The site on glycerate kinase considered here posed a problem of mixed chemistry. Formed largely by loops and short helical stretches, it placed acidic and basic side chains close to exposed backbone groups and a few aliphatic residues. A binder had to cover the nonpolar patches while compensating the polar groups for any water it displaced. All structures were computed, and every change in binding described below is a model's judgement of a variant's interface, not a measurement.

Target sequence: MNVLLIPDAFKDSLSSAEVAQAMKKGILEVHPNAEIYHITASDGGEGFLESVINYLPDAEKVYCDTVDPLGRPHRAAYLIDAARKDAYIELARASGLELLKAEERNPMRTSTKGTGIQIAHAIEQGMNTIYLGIGGSATNDAATGIASALGFEFLDEIGNTLEPSGQALTLIDSVKKSNVADDISFYAINDVLNPLYGPEGAAFTYAKQKGASQTEIESLEEGLQNISRVMKNATGKDYAQLPGAGAAGGTAYGLKAFLGAQFISGVSFLLQLAKFKELIKSKSIDVILTGEGCIDSQTAYGKLVSGVALESRPLNVPVVAVCGKLNLNPEEVRSLGLLAADQLFRPDQPEGYSYTHASELITERTRELIKLI

Starting minibinder, 64 residues: MTVDELRDEFFAKYNKLTDKDEKLALVEEYYQRAYNMLTTQPEEADEIYGVMYIATMLIRALKQ

Structure prediction before any mutation:
Amino acid sequence: MNVLLIPDAFKDSLSSAEVAQAMKKGILEVHPNAEIYHITASDGGEGFLESVINYLPDAEKVYCDTVDPLGRPHRAAYLIDAARKDAYIELARASGLELLKAEERNPMRTSTKGTGIQIAHAIEQGMNTIYLGIGGSATNDAATGIASALGFEFLDEIGNTLEPSGQALTLIDSVKKSNVADDISFYAINDVLNPLYGPEGAAFTYAKQKGASQTEIESLEEGLQNISRVMKNATGKDYAQLPGAGAAGGTAYGLKAFLGAQFISGVSFLLQLAKFKELIKSKSIDVILTGEGCIDSQTAYGKLVSGVALESRPLNVPVVAVCGKLNLNPEEVRSLGLLAADQLFRPDQPEGYSYTHASELITERTRELIKLI
Amino acid sequence: MTVDELRDEFFAKYNKLTDKDEKLALVEEYYQRAYNMLTTQPEEADEIYGVMYIATMLIRALKQ
Repeated sequence: MNVLLIPDAFKDSLSSAEVAQAMKKGILEVHPNAEIYHITASDGGEGFLESVINYLPDAEKVYCDTVDPLGRPHRAAYLIDAARKDAYIELARASGLELLKAEERNPMRTSTKGTGIQIAHAIEQGMNTIYLGIGGSATNDAATGIASALGFEFLDEIGNTLEPSGQALTLIDSVKKSNVADDISFYAINDVLNPLYGPEGAAFTYAKQKGASQTEIESLEEGLQNISRVMKNATGKDYAQLPGAGAAGGTAYGLKAFLGAQFISGVSFLLQLAKFKELIKSKSIDVILTGEGCIDSQTAYGKLVSGVALESRPLNVPVVAVCGKLNLNPEEVRSLGLLAADQLFRPDQPEGYSYTHASELITERTRELIKLI
Repeated sequence: MTVDELRDEFFAKYNKLTDKDEKLALVEEYYQRAYNMLTTQPEEADEIYGVMYIATMLIRALKQ
């Protein structure tokens, strides 16, 4: 029997490596001759580029002279895989909130231009594919800064070129497209589902924590509606309601609308880096074991278990899960694409028992689950 | 000239006009003057964008 382990950490209890060891013990108690393979999931404490290096140790760090969110001189690193012509760029390295002192933070004034300069640099280095991790942004400019650095021009009602920023969004009347990035494949990696605008959109959900006042939030909201209207008029396409379009102050929207980017989840991205599909085929994997601290229907998107189940479905490999607590009935478990799932929690156990005895309980649950294969 | 003086002059002239084409020409003139001030008076940028915003809304309303 060939088994693949892809557990997450059980927060405040066990690391992902400790969960994997407990699973391995349970499997070998039932199938002593099992071949066990392991993909290490991220522990969640590292940045996007650090996570990429964990899966791609041959990736090269490249430094780029660029600008920060306020347009000041800045130098930031990104990663390349020269053999594949892939670049990995973290939005927060040039356009991140933590680059700014608290009093400087205002998404009306900031732009993603510095990240656009990194993208242009990667294109000049001969890269064909660009993966963008878009967490931690200081901006609400719908990636107009990125597009501008790639040769796009955003024009006002009079025909002047506007310098991209959150506050410039409402003034935009038309766009002149650039062809600099026409042959480049773009991927935006993030795990939020917010639309571009509306009560759950980028401005109302995130702009306050980036430093916007209530009046400024309303102005940014109007600006996001305006750029969506301008792009719909120019292209006939409306991506404003696309799940995740509001990520990073609308950066995901702009990557899609200006550059044709595809959205992928963090889990799907990391499984791709780990060569998950290739491993399953080359090792003839019979079953996948995964797990995390809690599985419920409201937080399943972007979680490891749901991502593993989704990515394994076309490969016809059964997936079983062990979790700390399972808030799903059996029909909901099957709807996620799992053959079975079990939890460490039992209502008749002492308080905190599943945390303090997690390793032995994971072994026990794994032993029972693996018997179903 | 300060941005406040520009704005006050703009509104005073605008409120005296009734013809849509004359209003539109005035609004485009004051928008352009505010836009040029972003280069010459960048320390007043927030107030300049305020004038540009109001002018943009008036242009859009007049073209309807």

The starting design engaged the target through its second and third helices. From helix 2, E28 and Y31 lay against target I158, while Y31, Q32 and Y35 hydrogen-bonded to target D156, N160 and the backbone of T161, respectively. From helix 3, Y49, M52 and T56 gathered around target L171. Binder D46 formed a salt bridge with target R109, and binder R60 and K63 both paired with target E157.

The Y49Q/I59H variant probably bound worse than the starting design, according to the prediction. In helix 3, Y49 had rested on target Q167 and L171, and I59 on target E157. The variant could not be placed reliably, so its new contacts were unknown. Replacing an aromatic ring and an aliphatic side chain with more polar groups may have weakened the packing, but the two effects could not be separated. Neither substitution was kept.

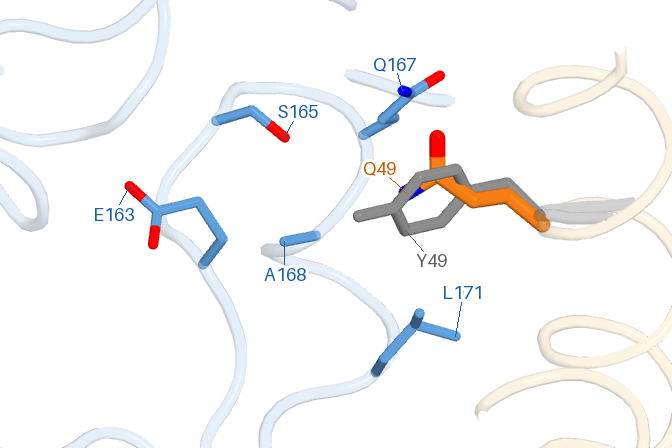
Y49Q overlaid on the earlier pose near target Q167, A168 and L171, with the old side chain gray, the new one orange and target residues blue. Each close-up shows one of several predicted models, with close polar atoms joined by dashes; only those that persist from model to model count as bonds in the text.

Y53T, also in helix 3, raised the predicted affinity greatly. The tyrosine had packed against target T170 and E222 and hydrogen-bonded to the latter, whereas threonine only grazed T170 and L171. The gain thus came with less contact. One possible reading is that the rigid ring fitted awkwardly here, at a cost its hydrogen bond did not repay. Y53T became the best design so far.

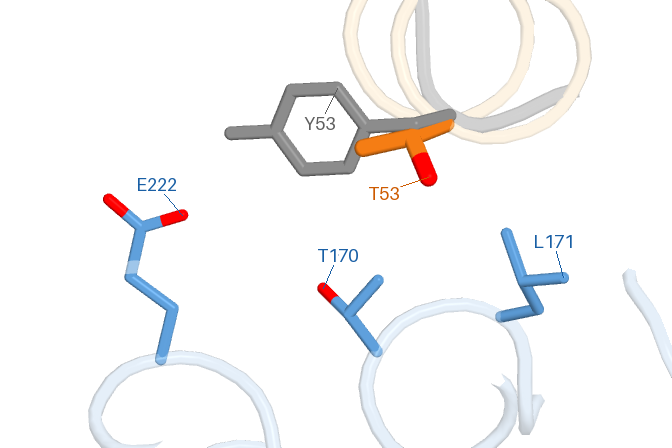
Y53T with target T170, L171 and E222.

Added to that design, I59F/R60N strongly worsened the modelled binding. Binder I59 had leaned on target E157. R60, despite lying near the like charge of target R229, had bridged to E157 and donated hydrogen bonds to the backbone of T170 and I172. No dependable pose emerged for the variant. Asparagine is short and neutral and could hardly reproduce that network, although the bulkier phenylalanine may also have contributed. The pair was discarded.

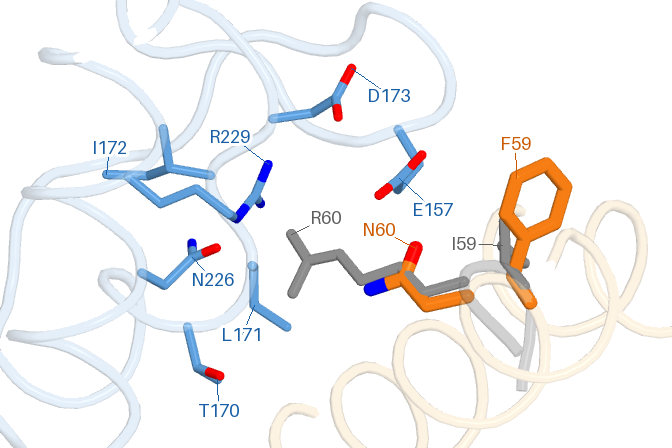
I59F/R60N overlaid on the earlier pose, with target E157, T170, I172 and R229 among the residues shown.

As a result of R60Y alone, predicted affinity fell sharply, and the binding mode was again uncertain. Tyrosine has considerable reach and can donate a hydrogen bond, but it has no positive charge to offer target E157. Its single hydroxyl was presumably also a poor replacement for a guanidinium group facing the target backbone. R60 stayed.

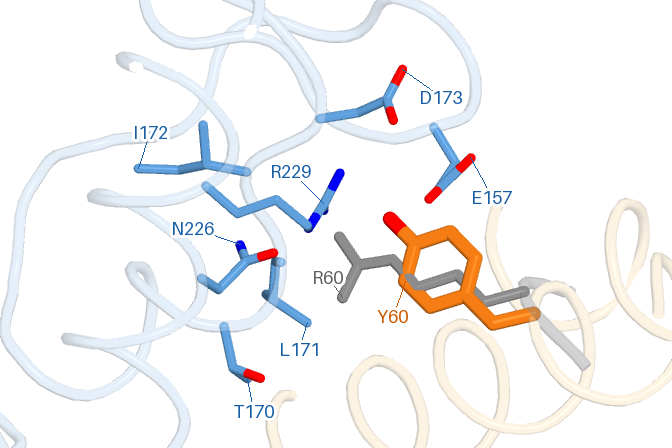
R60Y overlaid on the earlier pose near target E157, T170, I172 and R229.

Against the best design so far, T56Y was computed to be much weaker. The small threonine, one helical turn from R60, had sat against target L171, and with tyrosine there the model found no convincing arrangement of the complex. A large ring may not have fitted between the helix and the target surface. Threonine was retained.

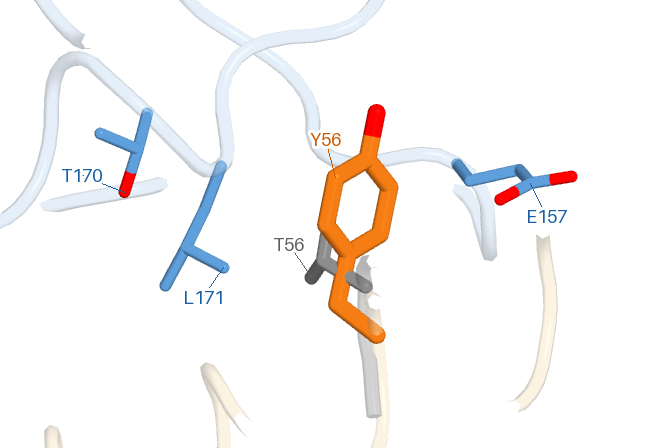
T56Y with target E157, T170 and L171.

Variant R60K behaved in the model as a severely compromised binder. Lysine still touched target E157 and remained near R229, but the salt bridge and backbone hydrogen bonds were gone. Elsewhere, binder T56 lost its contact with target L171, while Y35 gained packing on T161. Positive charge alone was apparently insufficient: arginine's planar guanidinium can donate hydrogen bonds over a wider span than lysine's compact ammonium group. The substitution was rejected.

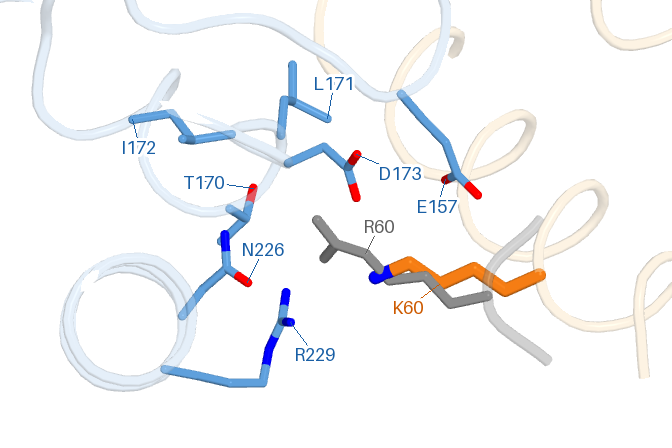
R60K with target E157, T170, I172, R229 and neighbouring residues.

The Y35L variant was predicted to bind far more poorly. This helix 2 tyrosine had lain against target N160 and hydrogen-bonded to the backbone of T161, and its replacement left the pose unresolved. Leucine has neither the flat ring nor the hydroxyl, and either loss could have mattered against so polar a loop. Y35 was kept.

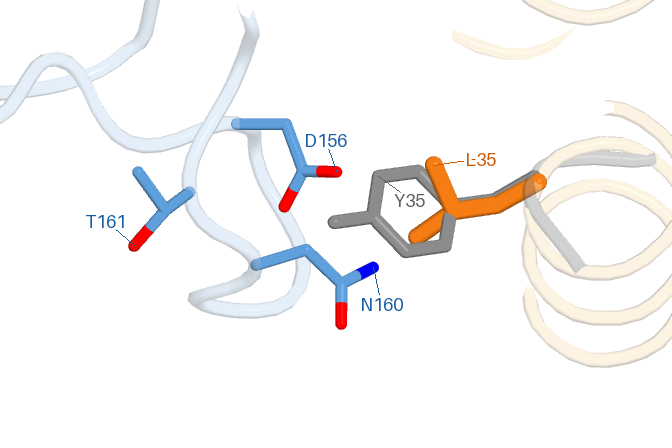
Y35L overlaid on the earlier pose near target D156, N160 and T161.

With R60L, the expected affinity was greatly lowered, and no trustworthy pose was obtained. Leucine preserves some of arginine's aliphatic character but offers nothing to target E157 or the backbone of T170 and I172. As with asparagine and tyrosine, removing the charge near target R229 brought no net benefit, suggesting that arginine's polar bonds outweighed any repulsion. Arginine again remained.

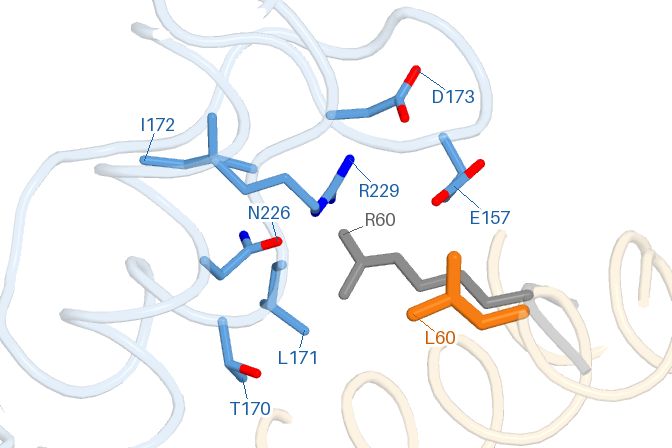
R60L overlaid on the earlier pose near target E157, T170, I172 and R229.

E28A markedly worsened predicted binding. Glutamate at this helix 2 position had packed on target I158, whereas alanine scarcely reached it, and the binder shifted on the target. Even a charged residue can provide nonpolar contact through its methylene groups, and that contact may have helped to hold the binder in register. The substitution was dropped.

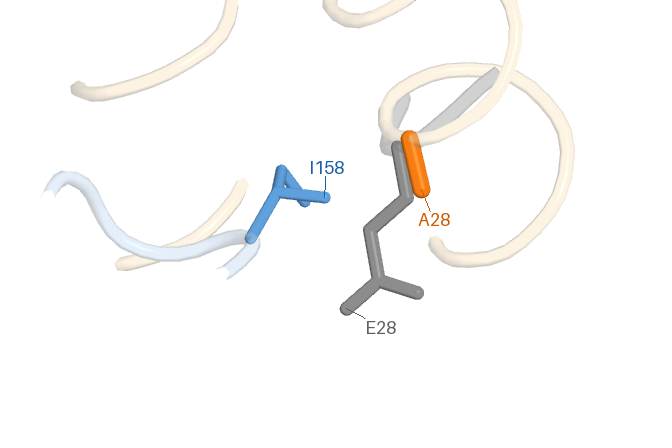
E28A with target I158.

As a result of A12E/G50P, computed affinity increased. Neither position 12, in helix 1, nor position 50, in helix 3, touched the target consistently before or after, so the contacts did not explain the gain. Proline restricts the backbone and might have altered the shape of helix 3, but neither substitution was tested alone. Both joined Y53T in the best design so far.

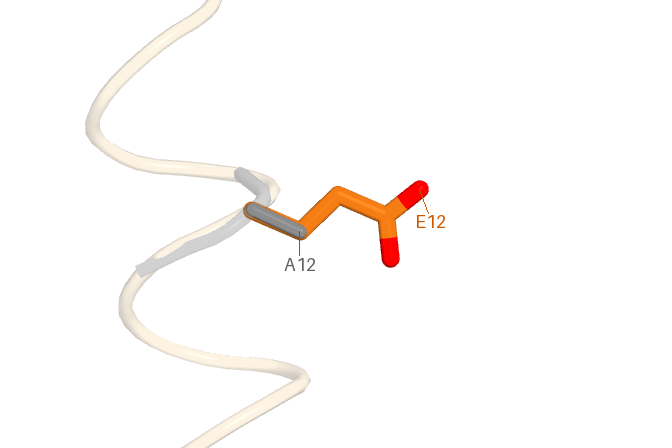
A12E, with no target residue close enough to be drawn.

Compared with this new design, I59M was about equivalent in predicted binding. Methionine rested on target E157 as isoleucine had, which suggested that either a branched or an unbranched nonpolar side chain could serve. With no evident advantage to the change, I59 stayed.

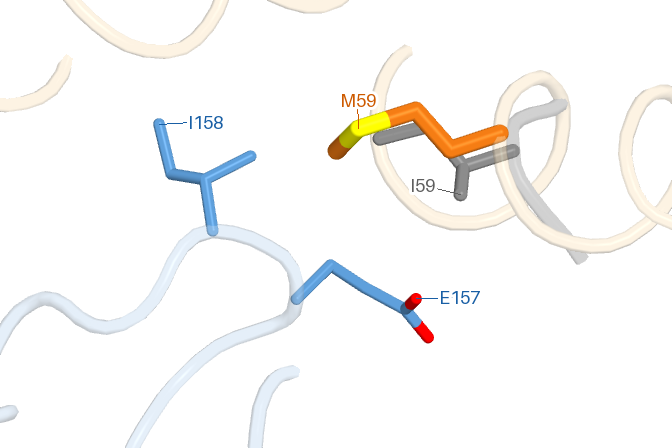
I59M with target E157 and I158.

Variant E28D behaved as a weaker binder in the prediction. Aspartate kept the negative charge and still packed on target I158, so no lost contact accounted for the decline. Being one methylene shorter, it may have covered the isoleucine less well, a reading consistent with the alanine variant. It is also less favourable in a helix. Glutamate was retained.

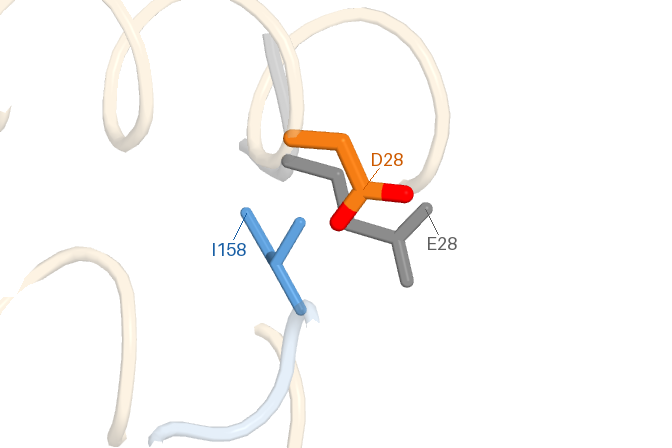
E28D with target I158.

The T56I/I59A variant was modelled as probably binding worse. Isoleucine at 56 kept the contact with target L171 and also reached E157, while alanine at 59 no longer met the target steadily. Binder R60 also lost its hydrogen bond to the backbone of target I172. The redistributed bulk may have disturbed the arginine, though neither substitution could be singled out. Both were discarded.

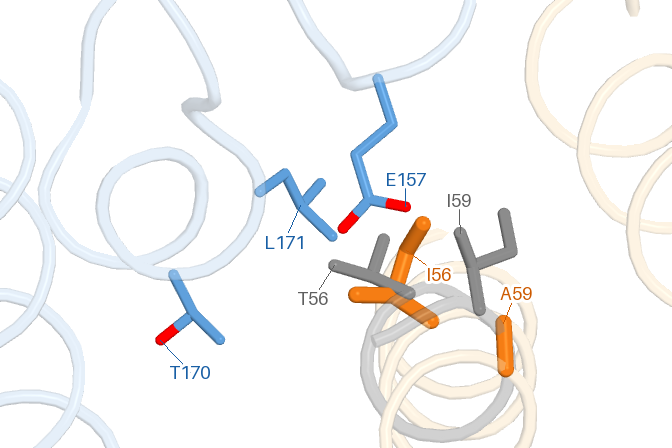
T56I/I59A with target E157, T170 and L171.

V51F raised the predicted affinity relative to the best design so far. Neither valine nor phenylalanine at this helix 3 position made a persistent contact with the target, leaving the improvement without a direct explanation. The larger side chain may have changed the packing within the binder. V51F was carried forward.

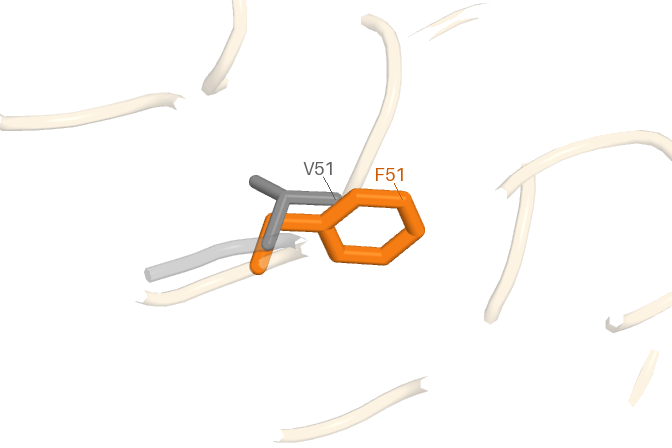
V51F, with no target residue close enough to be drawn.

T53M left predicted binding essentially unchanged. Like threonine, methionine only brushed target T170 and L171, and it added a marginal contact with S219. Tolerance of this longer, flexible side chain suggested that the earlier gain owed more to removing tyrosine than to any particular property of threonine. T53 was kept.

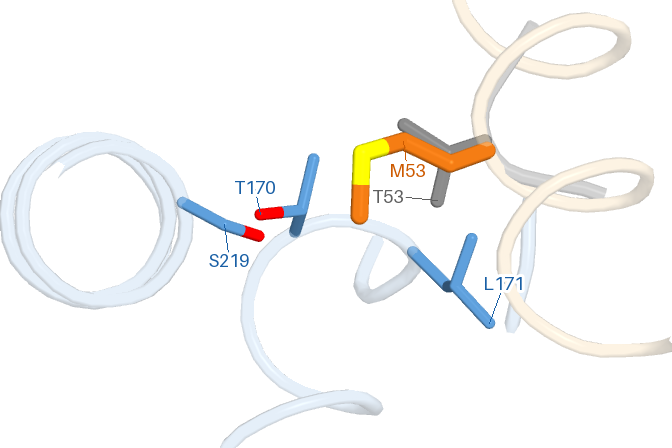
T53M with target T170, L171 and S219.

The best design overall was A12E/G50P/V51F/Y53T, which had a confidently modelled interface and was predicted to bind far better than the starting design.

Final sequence: MTVDELRDEFFEKYNKLTDKDEKLALVEEYYQRAYNMLTTQPEEADEIYPFMTIATMLIRALKQ

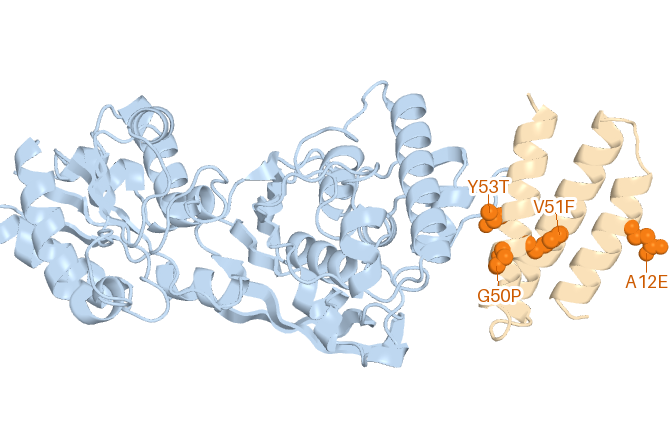
The final complex, with the target pale blue, the binder pale orange and the side chains that differ from the start shown as orange spheres.

For this target, the predictions favoured arginine at binder position 60, where it engaged target E157 and the backbone of T170 and I172; even lysine did not substitute. On helix 2 they favoured tyrosine at 35 against target N160 and T161, and glutamate at 28, rather than a shorter residue, against I158. Helix 3 did best with threonine at 56 beside target L171 and isoleucine or methionine at 59 beside E157. Binder Y31, Q32, D46, Y49, M52 and K63 completed the interface, although none was varied alone. Tyrosine was best avoided at 56 and also at 53, where threonine or methionine with little target contact sufficed. Away from the contacts, the predictions favoured F51 and the E12/P50 pair, for reasons that remained uncertain.